The target was a carrier domain-containing protein, or possibly one domain of it. Its site took in the N-terminus, the first helix, parts of neighboring helices and loops, and the C-terminal tail.

Target sequence: MRSRLYIAFHLQWLLACFLEQSLHNIRPGAALDELGADSFDVVELQAIVEETFNILIPQPIRTYTTFAELVELVYRLLPPQGKAPSTS

Starting antibody Fv: VH: QVQLQESGAGLVKPSETLSLTCGVAGGSIGSYMWSWIRQPPGKGLEWIGEIYDREGTNYNPSLKSRVTISVDTSKSQFSLKLSSVTAADTAVYYCARVRRAGSFYYGFDYWGQGTLVTVSS VL: DIQMTQSPSILSASVGDRVTITCRASQSIGKFLAWYQQKPGKAPTLVIYDASTLQSGVPSRFSGTESGTEFTLTISSLQPDDFATYYCQQSYDDPITFGQGTKLEIK

Binder residues are marked heavy or light, unmarked residues are the target's, and numbering runs sequentially along each chain. All structures and outcomes were computed, and none was confirmed by experiment.

## Step 1

Heavy Y106F + light F32I was strongly disfavored by the calculation relative to the start, which remained the working design. Heavy Y106 had packed against Y6 and hydrogen-bonded to it through backbone, while light F32 had no stable contact. Phenylalanine could in principle keep both interactions, so the contacts did not explain the loss of a reliable pose.

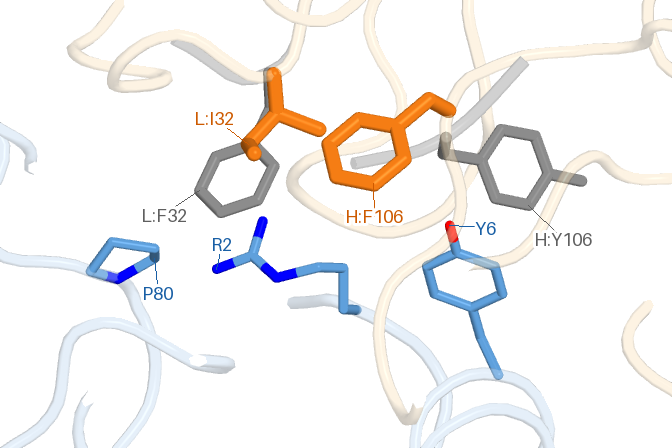
Heavy Y106F + light F32I on the earlier pose, with old side chains gray, new ones orange, and target R2, Y6 and P80 blue. Only one of the repeated predictions is pictured each time, with dashes for its possible hydrogen bonds; only those that persist from model to model count as bonds in the text.

## Step 2

By the model, heavy I51R + heavy G56S was far less likely to bind. Heavy I51 had made no lasting contact and heavy G56 only grazed L5, yet the variant could not be placed confidently. The edits may have disturbed CDR-H2 itself.

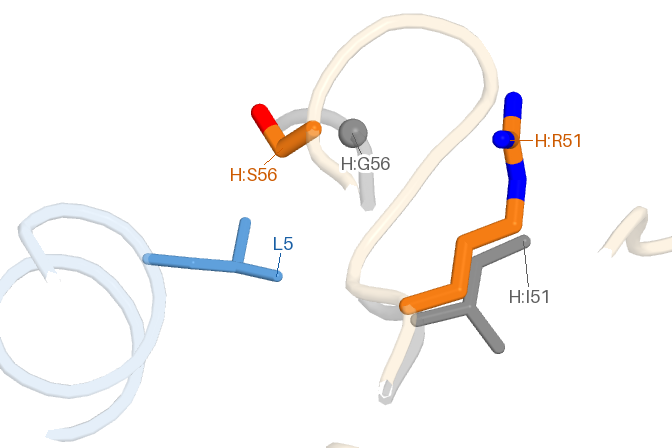
Heavy I51R + heavy G56S on the earlier pose, near L5.

## Step 3

The calculation strongly disfavored heavy M33A + light K31S. Heavy M33 had nestled against L5, Y6 and F9, whereas light K31 had no steady partner. No dependable pose emerged, perhaps because alanine left that hydrophobic patch uncovered.

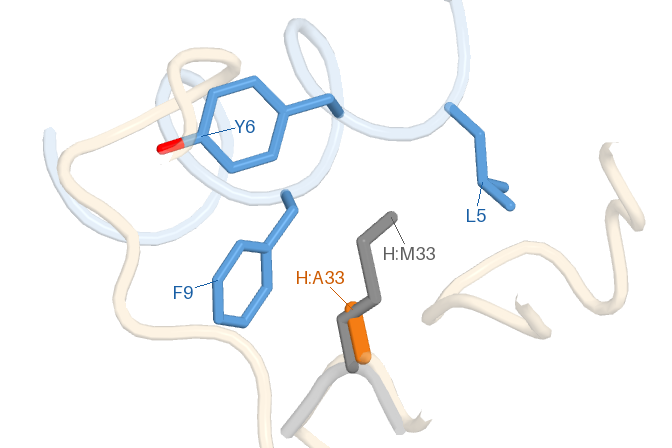
Heavy M33A on the earlier pose, with L5, Y6 and F9.

## Step 4

Light Y92H + light D93G made binding much less likely, by the model. Light Y92 had shared a backbone hydrogen bond with R2, and light D93 had touched M1 and bonded to its backbone. The pose became uncertain, possibly because glycine removed that side chain and loosened CDR-L3.

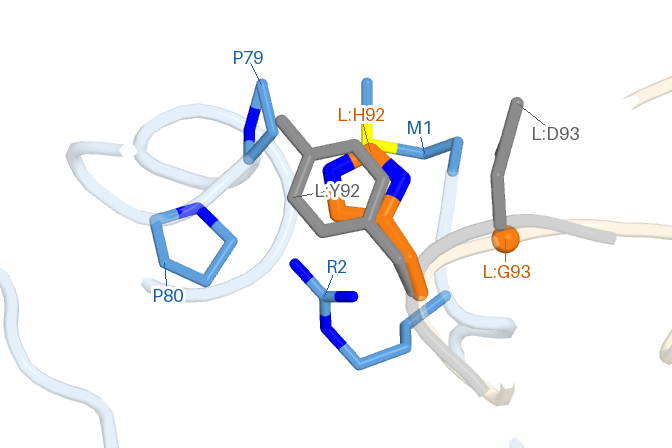
Light Y92H + light D93G on the earlier pose, with M1, R2, P79 and P80.

## Step 5

Heavy E55I + heavy Y105F was favored by the calculation and became the working design. Heavy E55 had lain against L5 and A8; isoleucine kept the L5 contact, plausibly suiting this nonpolar surface better than a charge. Heavy F105 retained the backbone bond to Y6.

Elsewhere, M1 gained packing from heavy F104 and heavy Y106 and a backbone bond with light S91, but lost its bond to light D93. Heavy R54 left L23. Neither edit could be credited alone.

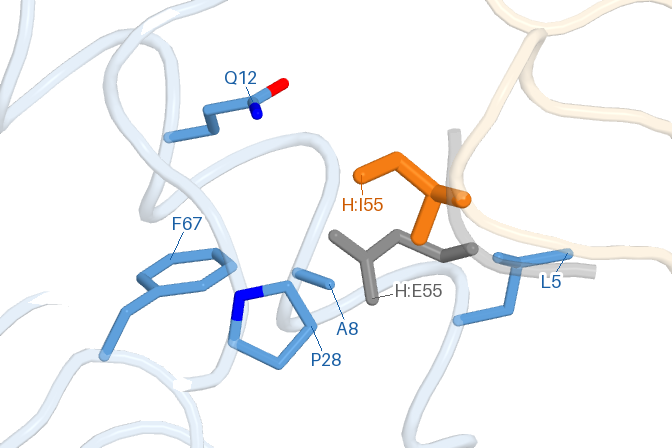
Heavy E55I among L5, A8, Q12, P28 and F67.

## Step 6

With heavy R100S + heavy F105G, binding was about as likely by the model, and the working design stood. Serine barely reached F9 and W13, where arginine had packed, and glycine lost the backbone bond to Y6. New contacts from heavy S31 and heavy Y32 to W13 may have compensated.

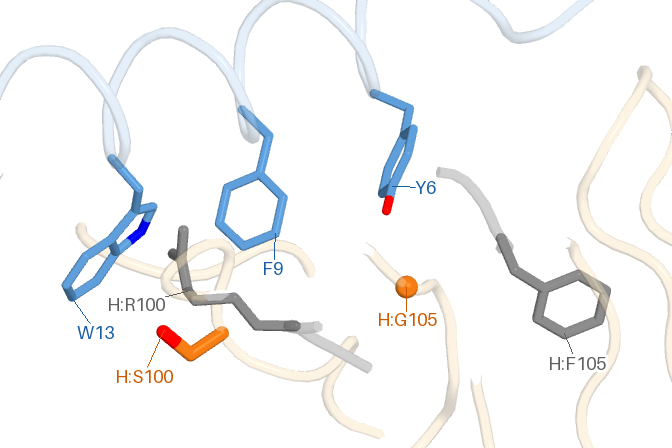
Heavy R100S + heavy F105G beside Y6, F9 and W13.

## Step 7

Heavy G56L + heavy Y106D was sharply disfavored by the calculation. Heavy G56 had skimmed L5, and heavy Y106 had covered M1 and Y6. No trustworthy pose remained; swapping a ring for a charge beside those largely nonpolar side chains was one possible cause.

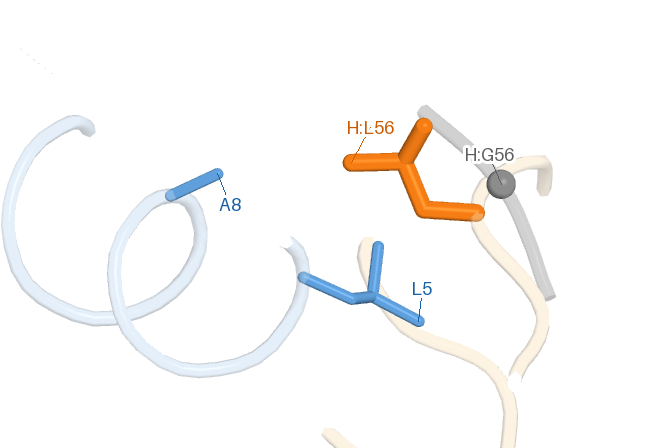
Heavy G56L on the earlier pose, near L5 and A8.

## Step 8

The model rated heavy G56Y + light I96F less likely to bind. The tyrosine reached A8, F67 and V71, and light position 96 switched from M1 to S3. The pose shifted, however, parting heavy M33 and heavy V98 from Y6, and heavy I55 from L5. The added bulk seemed to gain contacts at the expense of central packing.

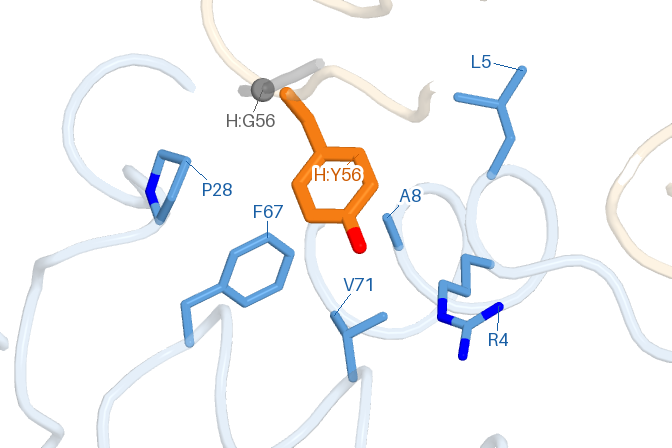
Heavy G56Y near L5, A8, F67 and V71, with the old binder laid onto the new pose.

## Step 9

Heavy M33L + heavy Y106I was far less likely to bind, by the model. Both original residues had pressed on Y6, and the variant had no convincing pose. Since both replacements were hydrophobic, shape probably mattered too: branched side chains may not fit where a flexible methionine and a flat ring did.

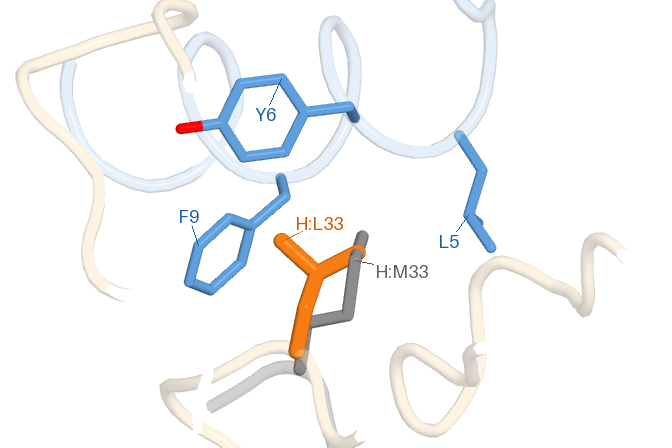
Heavy M33L on the earlier pose, with L5, Y6 and F9.

## Step 10

The calculation was essentially indifferent to heavy T57W + heavy A101N, which was not kept. Before and after, these positions only brushed L5 and H10 respectively, suggesting tolerant spots at the rim. Heavy V98 traded Y6 for F9, and heavy Y106 regained its backbone bond to Y6.

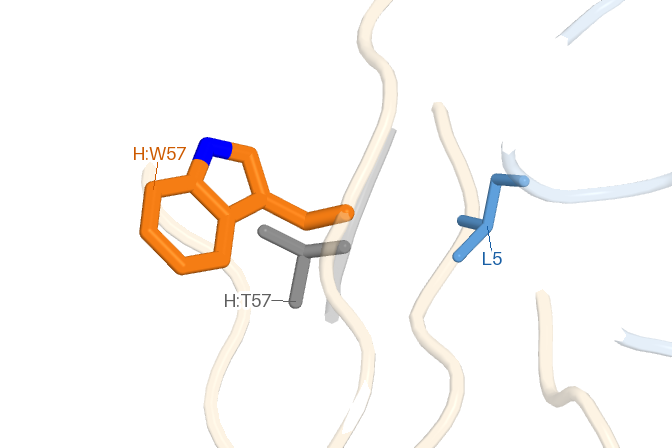
Heavy T57W beside L5.

## Step 11

Heavy M33A + light S91D was strongly disfavored by the calculation. The pair shortened the side chain covering L5, Y6 and F9 and put a charge where light S91 had bonded to M1, backbone to backbone. Either could have accounted for the unresolved pose.

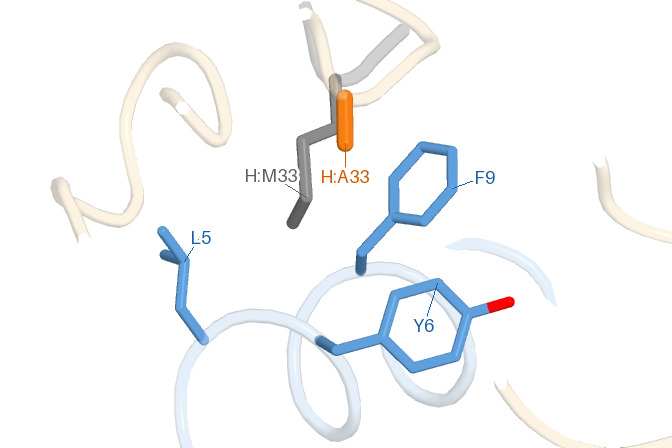
Heavy M33A on the earlier pose, facing L5, Y6 and F9.

## Step 12

By the model, binding was much less likely with heavy M33A + heavy R100S. Both edits trimmed side chains that had rested on F9, and no reliable pose was found. Heavy R100S had been tolerated in step 6, with a different partner, so suspicion fell mainly on heavy M33A.

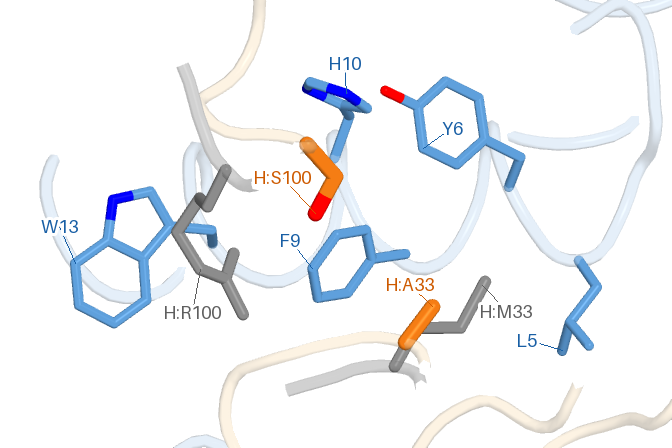
Heavy M33A + heavy R100S on the earlier pose, with L5, Y6, F9 and W13.

## Step 13

The calculation sharply disfavored heavy M33Y + light D94N. Light D94 had contacted M1, and tyrosine may have been too bulky for the methionine's place against L5, Y6 and F9. Without a credible pose, this remained an inference.

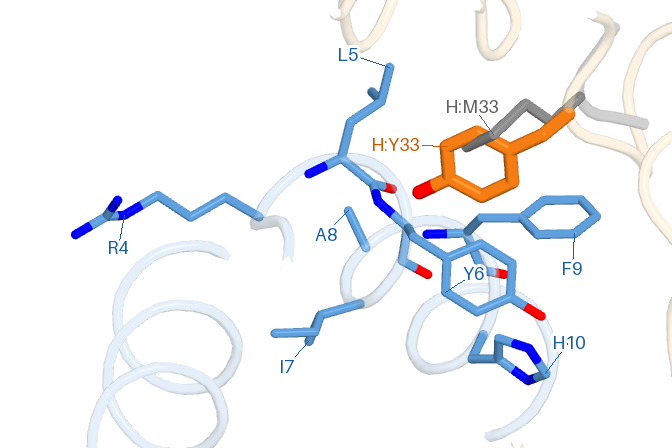
Heavy M33Y on the earlier pose, along R4 through H10.

## Step 14

Heavy M33A + heavy A101F left the design far less likely to bind, by the model, and its placement was uncertain. Heavy A101 had scarcely touched H10 and had accepted asparagine. Lost methionine packing seemed the likelier cause, though crowding by phenylalanine was not excluded.

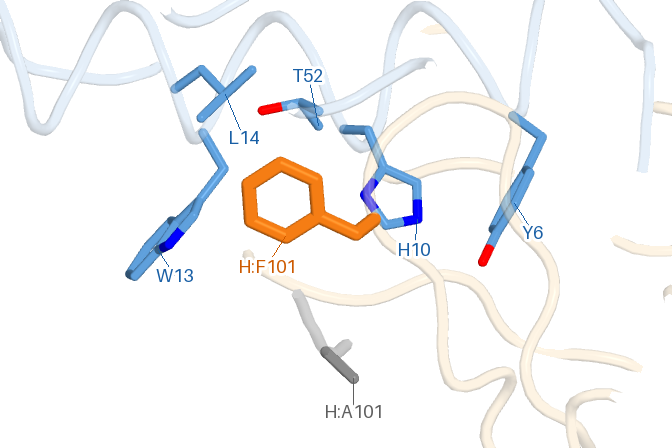
Heavy A101F on the earlier pose, near Y6, H10, W13, L14 and T52.

## Step 15

Heavy Y32L + light Y92R was disfavored by the calculation. Heavy position 32 just grazed F9 either way. At light position 92, arginine kept the bonds to the backbones of R2 and P79 but lost those to P80 and G82, along with packing against Q81. That reduced hold on the tail may explain the decline.

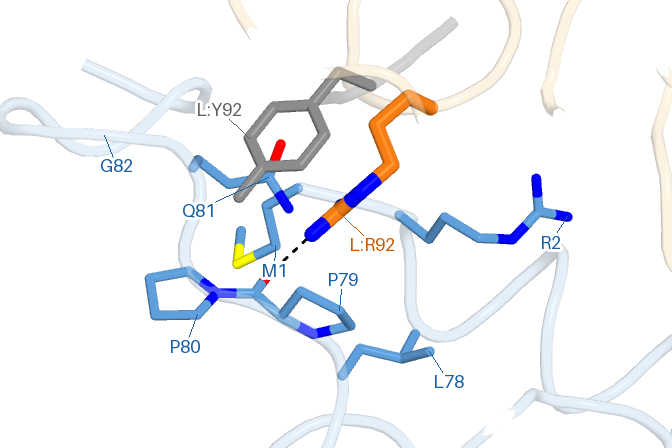
Light Y92R with M1, R2 and L78 through G82.

## Step 16

Heavy E50A + heavy F104L was strongly favored by the calculation and became the working design. Heavy E50 had pressed against L5, which alanine hardly touched, so the edit may have relieved the cost of burying a charge. Leucine kept the phenylalanine's contacts with M1, H10 and F53, gave up Y6, I7 and L78, and added T52.

Heavy N58 gained a hydrogen bond to S3, heavy V98 reached F9, and M1 packed against light F32 in place of heavy Y106 and light I96. The two edits' contributions were not separated.

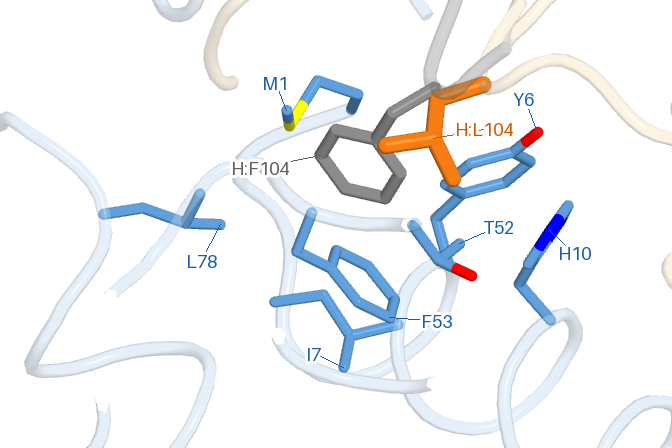
Heavy F104L among M1, Y6, I7, H10, T52, F53 and L78.

## The best design and what the target wanted

The best design carried heavy E50A + heavy E55I + heavy F104L + heavy Y105F and was far more likely to bind than the start, by the model.

Final sequences: VH: QVQLQESGAGLVKPSETLSLTCGVAGGSIGSYMWSWIRQPPGKGLEWIGAIYDRIGTNYNPSLKSRVTISVDTSKSQFSLKLSSVTAADTAVYYCARVRRAGSLFYGFDYWGQGTLVTVSS VL: DIQMTQSPSILSASVGDRVTITCRASQSIGKFLAWYQQKPGKAPTLVIYDASTLQSGVPSRFSGTESGTEFTLTISSLQPDDFATYYCQQSYDDPITFGQGTKLEIK

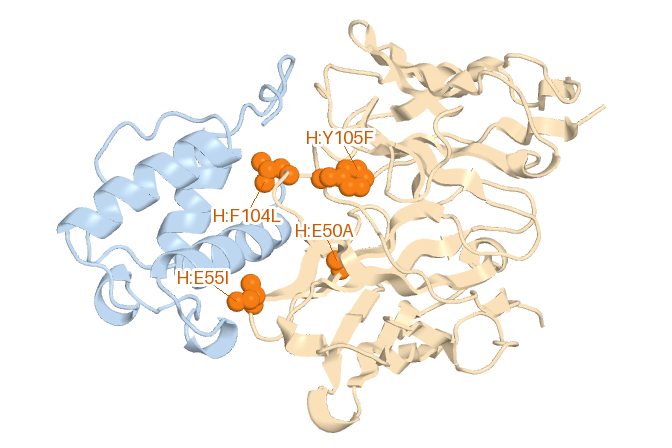
The final complex, with the target pale blue, the binder pale orange and the changed side chains as orange spheres.

The predictions favored close, nonpolar cover of L5, Y6 and F9 by heavy M33, heavy Y52, heavy V98 and heavy Y106. Every pair that replaced heavy M33 or heavy Y106 was strongly disfavored, although neither was changed alone. Near L5, the favored pairs replaced glutamates with a small residue at heavy 50 and a hydrophobic one at heavy 55. They also brought leucine at heavy 104, facing M1, H10, T52 and F53, and phenylalanine at heavy 105, whose backbone bonded to Y6.

Around that core, the preferred design held the N-terminus with light S91 through light D94, with tyrosine at light 92 also reaching the tail. Heavy Y52 and heavy N58 supplied hydrogen bonds to Q12 and S3. The predictions argued against enlarging heavy G56, altering the CDR-L3 contact residues, or gaining outer contacts at the cost of packing on the first helix.